Shaping a minibinder against a DNA repair methyltransferase

A tyrosine sits in a loop of the target, methylated-DNA--[protein]-cysteine S-methyltransferase from Alphaproteobacteria, right after a proline. Around it, loops and helices carry several lysines, a leucine and an aspartate. A 93-residue minibinder meets this site with its second and third helices. All structures and changes in binding described here are computed, and none is measured.

Target sequence: MYNYNEITFKTSLGNIQLASKNKEIVSIQFTTKNLKQSNLALLNKAKKQIEEYILGQRKLFDIKINPEGTEFQKTVWKKLYTIPYGKTVSYLKLANSLNTSPRAIGNACGKNPLLIVIPCHRVLSIKKELTGFSALGGIITKKKLLKIENIKI

Starting binder: LEDFFNSLVDQLWDATEDPKATLVDFENFVHDLRAKLWDRIEKEVEEEYSDFSEKDLDKKISQVQDYYFDRFAEEHEEAKAIFLENKRKLANQ

Here is the predicted structure of the unmutated complex.
């Protein structure tokens, strides 16, 4: 029996749900669900770091993550993880880097289980247009994350 | 590029000794080093491989990024542990 836990907390971006499994964060999602507290130190540490990020105080996360997915999805998410706060990369550049298509990159970005921490919001079209963000709130949420990082669109 | 990387690693280890830095201060400084590494890799690979196609250039940049960021992540993990130990020692004084 795996030790699954979750917390749901309010932010200026909306409610965020974090989930942990086996002492690693496995899900970060925007949600309309009711608030839910947790006594688990891992979840409260991740909550605090996300709150600091949203306030513009934190640029680098220090939490253990375990995004579940296909091997291709994990390859894309690992590459996203290298994109520094305040920098962006095009779908085409990532596709070239991973010898795949921009559509395949977009699909993997859309399946990102750890929003904010795995920075799919830092991926833009070549024209720096807001596309392909499947989180709750869609493109509006992506715009808010980019504004936190002072990325001009 | 190797000399630049080593200079960033030196700065990383120097930061473990700052008694006034919080953990967030340390992590943000690590981010600043990573951003410098990101920019420098792009610049040097674009200059050295200026005859590559855009696709081949992007692939080369990615390969060099993987090499140096994996190495920097190992240094970061070790340096963070020392930073936290130093903060514990100060708290016990």
């Amino acid at each position: 029996m795996y030790n699954y836990n979750e917390i749901t907390f309010k932010t200026s971006l909306g409610n965020i749900q974090l989930a942990s499994k086996n002492k690693e964060i496995v899900s970060i999602q925007f949600t309309t669900k009711n608030l839910k507290q947790s006594n688990l130190a891992l979840l409260n540490k991740a909550k605090k770091q996300i709150e600091e990020y949203i306030l513009g105080q934190r640029k680098l996360f220090d939490i253990k993550i375990n995004p579940e997915g296909t091997e291709f999805q994990k390859t894309v998410w690992k590459k996203l993880y290298t994109i520094p706060y305040g920098k962006t990369v095009s779908y085409l550049k990532l596709a070239n880097s991973l010898n795949t298509s921009p559509r395949a990159i977009g699909n993997a970005c859309g399946k990102n289980p750890l929003l904010i921490v795995i920075p799919c919001h830092r991926v833009l079209s070549i024209k720096k247009e807001l596309t392909g963000f499947s989180a709750l709130g869609g493109i509006i949420t992506k715009k808010k994350l980019l504004k936190i990082e002072n990325i001009k669109i | 590029l190797e000399d630049f990387f080593n200079s960033l690693v030196d700065q990383l280890w120097d930061a473990t000794e700052d008694p006034k830095a919080t953990l967030v201060d340390f992590e943000n400084f690590v981010h600043d080093l990573r951003a410098k590494l990101w920019d420098r890799i792009e610049k040097e690979v674009e200059e050295e491989y200026s005859d590559f196609s855009e696709k081949d250039l992007d692939k080369k940049i990615s390969q060099v990024q993987d090499y140096y960021f994996d190495r920097f992540a190992e240094e970061h993990e070790e340096a963070k542990a020392i930073f936290l130990e130093n903060k514990r020692k100060l708290a016990n004084q």

Each step makes one swap in the current lead, the best design so far, and is judged against it.

1. What happens on changing A to G at position 35, in the binder's second helix? Result: predicted affinity decreases. The alanine grazes target P84 and K87, while glycine grazes only K87, and binder W38 loses contact with target T82. Glycine's flexibility may also weaken the helix. The starting design remains the current lead.

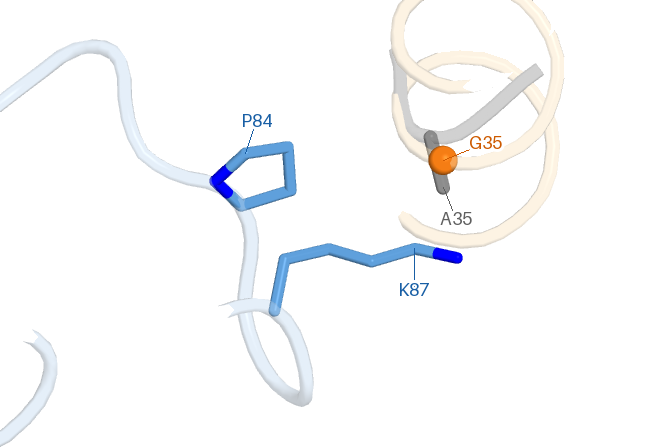
A to G at position 35 beside target P84 and K87, with the old side chain gray, the new one orange and target residues blue. Throughout, dashed lines are the polar contacts of just the one model drawn; only those that persist from model to model count as bonds in the text.

2. How does K to V at position 55, in the third helix, fare? Result: predicted binding is about the same. Both side chains rest against target N96, so this contact seems to need neither length nor charge. The swap is not kept.

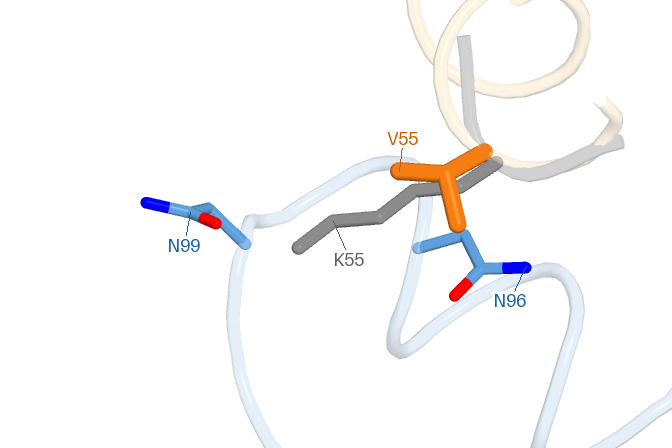
K to V at position 55, with target N96 and N99.

3. What about K to Y at position 55? Result: the design ranks about level. Tyrosine keeps the contact with target N96 and adds a hydrogen bond to target N99, with no evident benefit. Lysine stays.

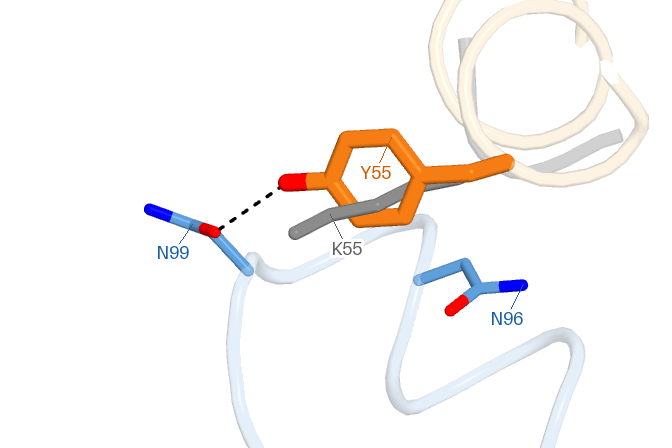
K to Y at position 55, with target N96 and N99.

4. What does H to F at position 31, in the second helix, do? Result: it is predicted to impair binding severely. Histidine lies against target K59 and Y85 and hydrogen-bonds to the Y85 backbone. Phenylalanine touches both and also target L60, but its ring cannot form that bond, which suggests polarity matters here. Binder N28 and W38 also lose some packing. Histidine stays.

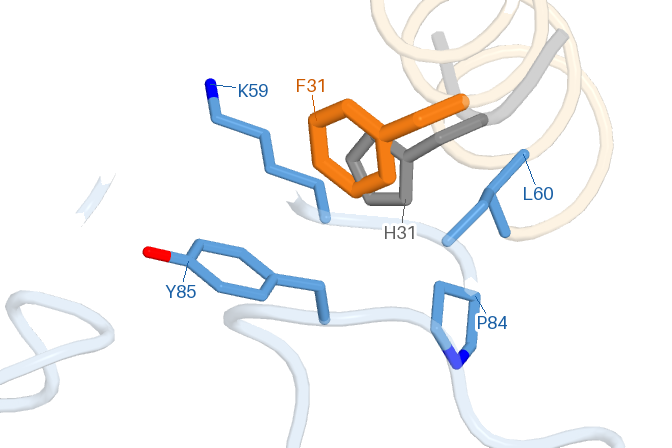
H to F at position 31, with target K59, L60, P84 and Y85.

5. Does H to K at position 76, in the third helix, make a difference? Result: it is predicted to be harmless, but no improvement. Histidine only brushes target L60, and lysine finds no lasting partner. Elsewhere, binder R34 gains a hydrogen bond to the backbone of target T82, while binder W38 loses contact with target K87. The current lead is unchanged.

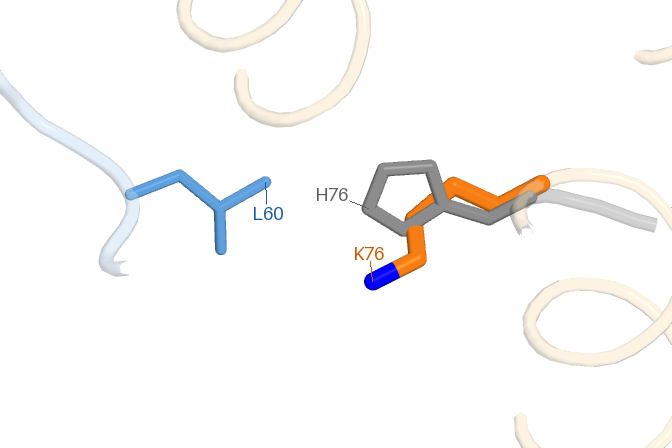
H to K at position 76, with target L60.

6. What follows from W to I at position 38, in the second helix? Result: the design is a far poorer predicted binder. Tryptophan spreads over target T82, I83, P84, K87 and V89, whereas isoleucine reaches only P84. Binder F69 picks up T82, but binder D58 and Q65 lose hydrogen bonds to target S97 and K79. The broad ring probably covers this patch and helps seat the neighbouring helix. Tryptophan stays.

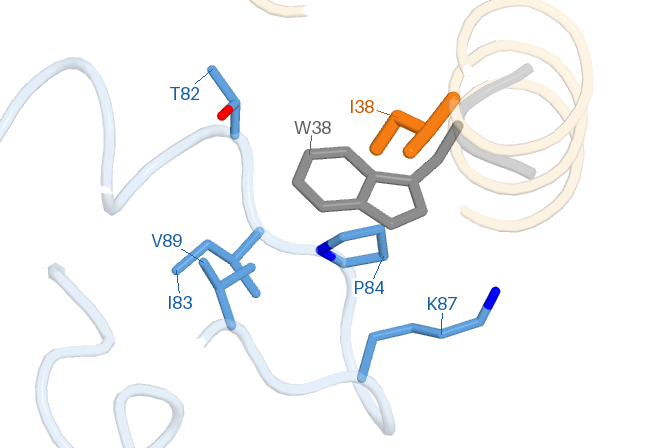
W to I at position 38, with target T82, I83, P84, K87 and V89.

7. How does S to Q at position 62, in the third helix, compare? Result: it ranks lower. Serine hydrogen-bonds to target K79 through both side chain and backbone, and touches target S97. Glutamine touches both residues without those bonds, and binder D66 loses its salt bridge to K79. The longer side chain may displace the lysine from its partners. Serine stays.

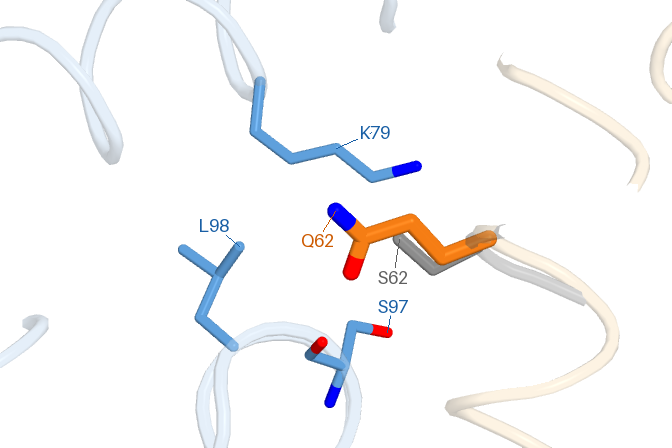
S to Q at position 62, with target K79, S97 and L98.

8. What comes of E to L at position 27, in the second helix? Result: predicted affinity increases. Glutamate puts a negative charge near target D62, while leucine nestles against target L60 and D62. Binder R34 also gains a hydrogen bond to the backbone of target T82. Trading repulsion for nonpolar contact is the likely benefit. This design becomes the current lead.

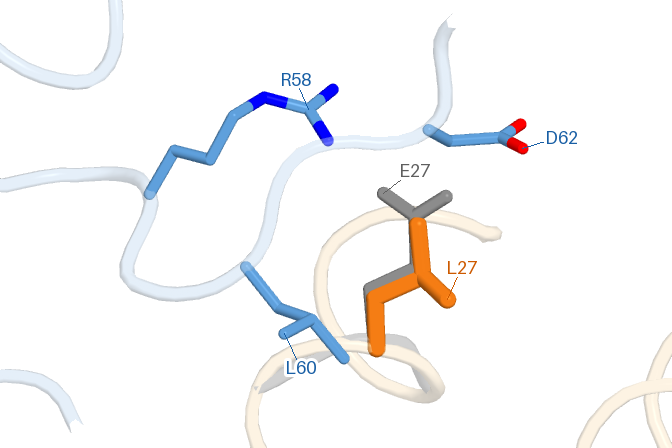
E to L at position 27, with target R58, L60 and D62.

9. What is the effect of L to I at position 23, in the same helix? Result: the ranking hardly moves. Leucine only skims target D62 and isoleucine has no consistent contact, although binder V24 now meets target R58. The position appears peripheral, and the swap is dropped.

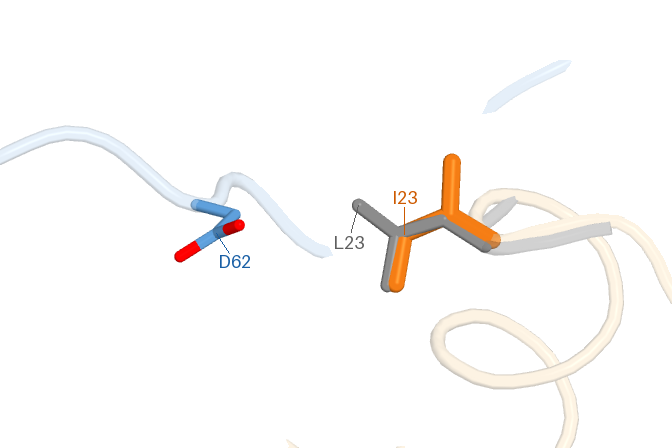
L to I at position 23, with target D62.

10. Does E to Q at position 54, in the third helix, change anything? Result: predicted affinity is essentially unchanged. Either side chain makes only glancing contact with target N96, so the charge probably has little to act on. Glutamate stays.

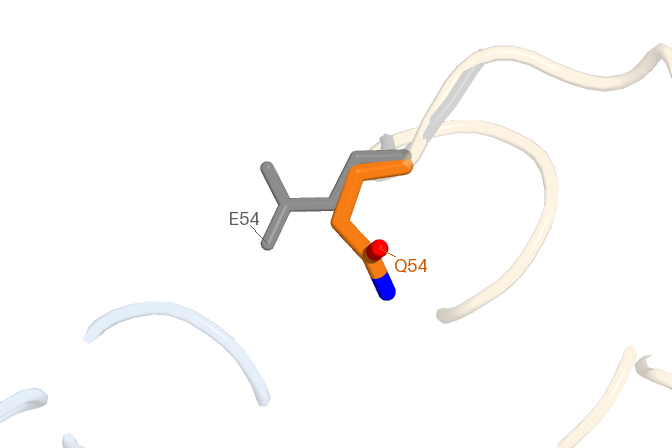
E to Q at position 54, with no target residue near enough to draw.

11. How does H to F at position 31 fare with binder L27 in place? Result: it is again predicted to be very harmful. Histidine touches target K59, P84 and Y85, and phenylalanine gives up P84. Binder N28 loses its packing and binder D32 its salt bridge with target K59, and binder R34 loses its bond to target T82. Histidine shows no hydrogen bond to Y85 in the current lead, so losing that bond cannot be the whole explanation. The larger, nonpolar ring may unsettle its neighbours. The swap is discarded.

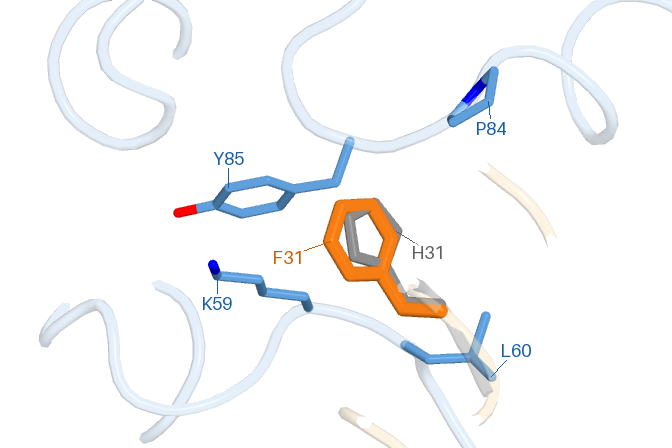
H to F at position 31 in the L27 design, with target K59, L60, P84 and Y85.

12. What happens with E to Q at position 42, in the second helix? Result: it is predicted to be neutral. The salt bridge to target K93 disappears, as does the one between binder D32 and target K59. Such pairs may add little when water competes for the charges, and binder D58 offers K93 another partner. Glutamate stays.

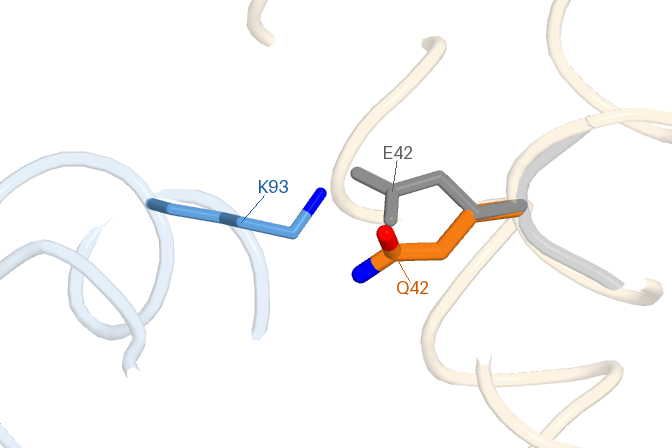
E to Q at position 42, with target K93.

13. What does H to E at position 31 do? Result: the design is a better predicted binder. Glutamate keeps histidine's contacts with target K59, P84 and Y85, adds target L60, and hydrogen-bonds to the Y85 backbone. Binder V24 also meets target R58. A slimmer polar side chain seems to fit better between these loops. This becomes the current lead, carrying L27 and E31.

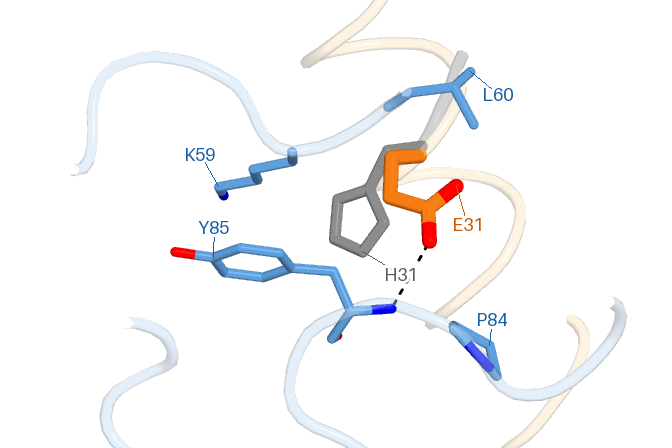
H to E at position 31, with target K59, L60, P84 and Y85.

14. How does H to W at position 76 turn out? Result: it ranks much the same. Tryptophan makes fuller contact with target L60 than histidine does, binder K55 gains a hydrogen bond to target N99, and binder K80 settles against target D62. The contacts do not explain why these additions bring no gain. Histidine stays.

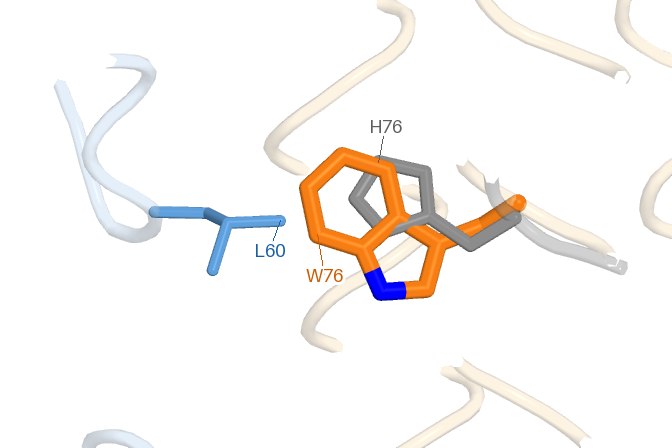
H to W at position 76, with target L60.

15. What about T in this third helix, as K to T at position 55? Result: predicted affinity holds steady. Threonine leans on target N96 just as lysine, valine and tyrosine do, which points to a tolerant position. The current lead stands.

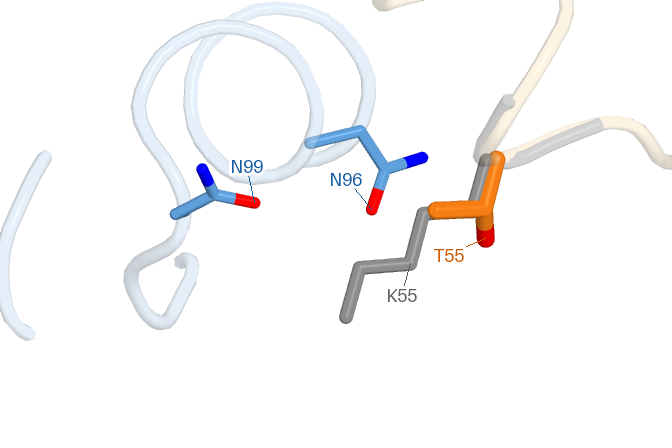
K to T at position 55, with target N96 and N99.

16. What follows from E to N at position 31? Result: the two are comparable predicted binders. Asparagine loses contact with target L60 and P84, but keeps target K59 and Y85 and the hydrogen bond to the Y85 backbone. Polar bonding therefore seems to matter more here than negative charge. Glutamate stays.

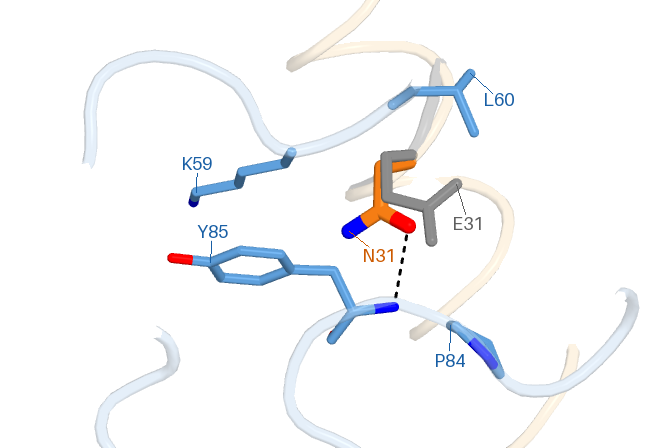
E to N at position 31, with target K59, L60, P84 and Y85.

The best design overall comes from step 13 and combines E to L at position 27 with H to E at position 31. It ranks far higher than the start in predicted binding, and its interface is modelled with confidence.

Final binder: LEDFFNSLVDQLWDATEDPKATLVDFLNFVEDLRAKLWDRIEKEVEEEYSDFSEKDLDKKISQVQDYYFDRFAEEHEEAKAIFLENKRKLANQ

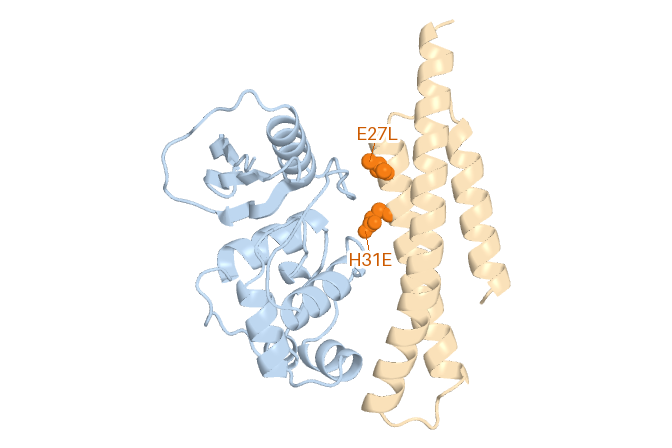
The whole final complex, with the target pale blue, the binder pale orange and the side chains that differ from the start as orange spheres.

For this target, the predictions favor a broad aromatic side chain at binder position 38, covering target I83, P84, K87 and V89. At binder position 31 they favor glutamate or asparagine, hydrogen-bonded to the backbone of target Y85. Binder position 27 suits a nonpolar residue such as leucine against target L60 and D62, and binder position 62 suits a small serine bonded to target K79. Binder N28 and D58 supply further polar contacts, but neither is tested by a swap. Binder positions 23, 42, 54, 55 and 76 tolerate the changes tried. The predictions argue against phenylalanine at binder position 31, glycine at 35, shrinking 38 to isoleucine, lengthening 62 to glutamine, and a negative charge at 27 facing target D62.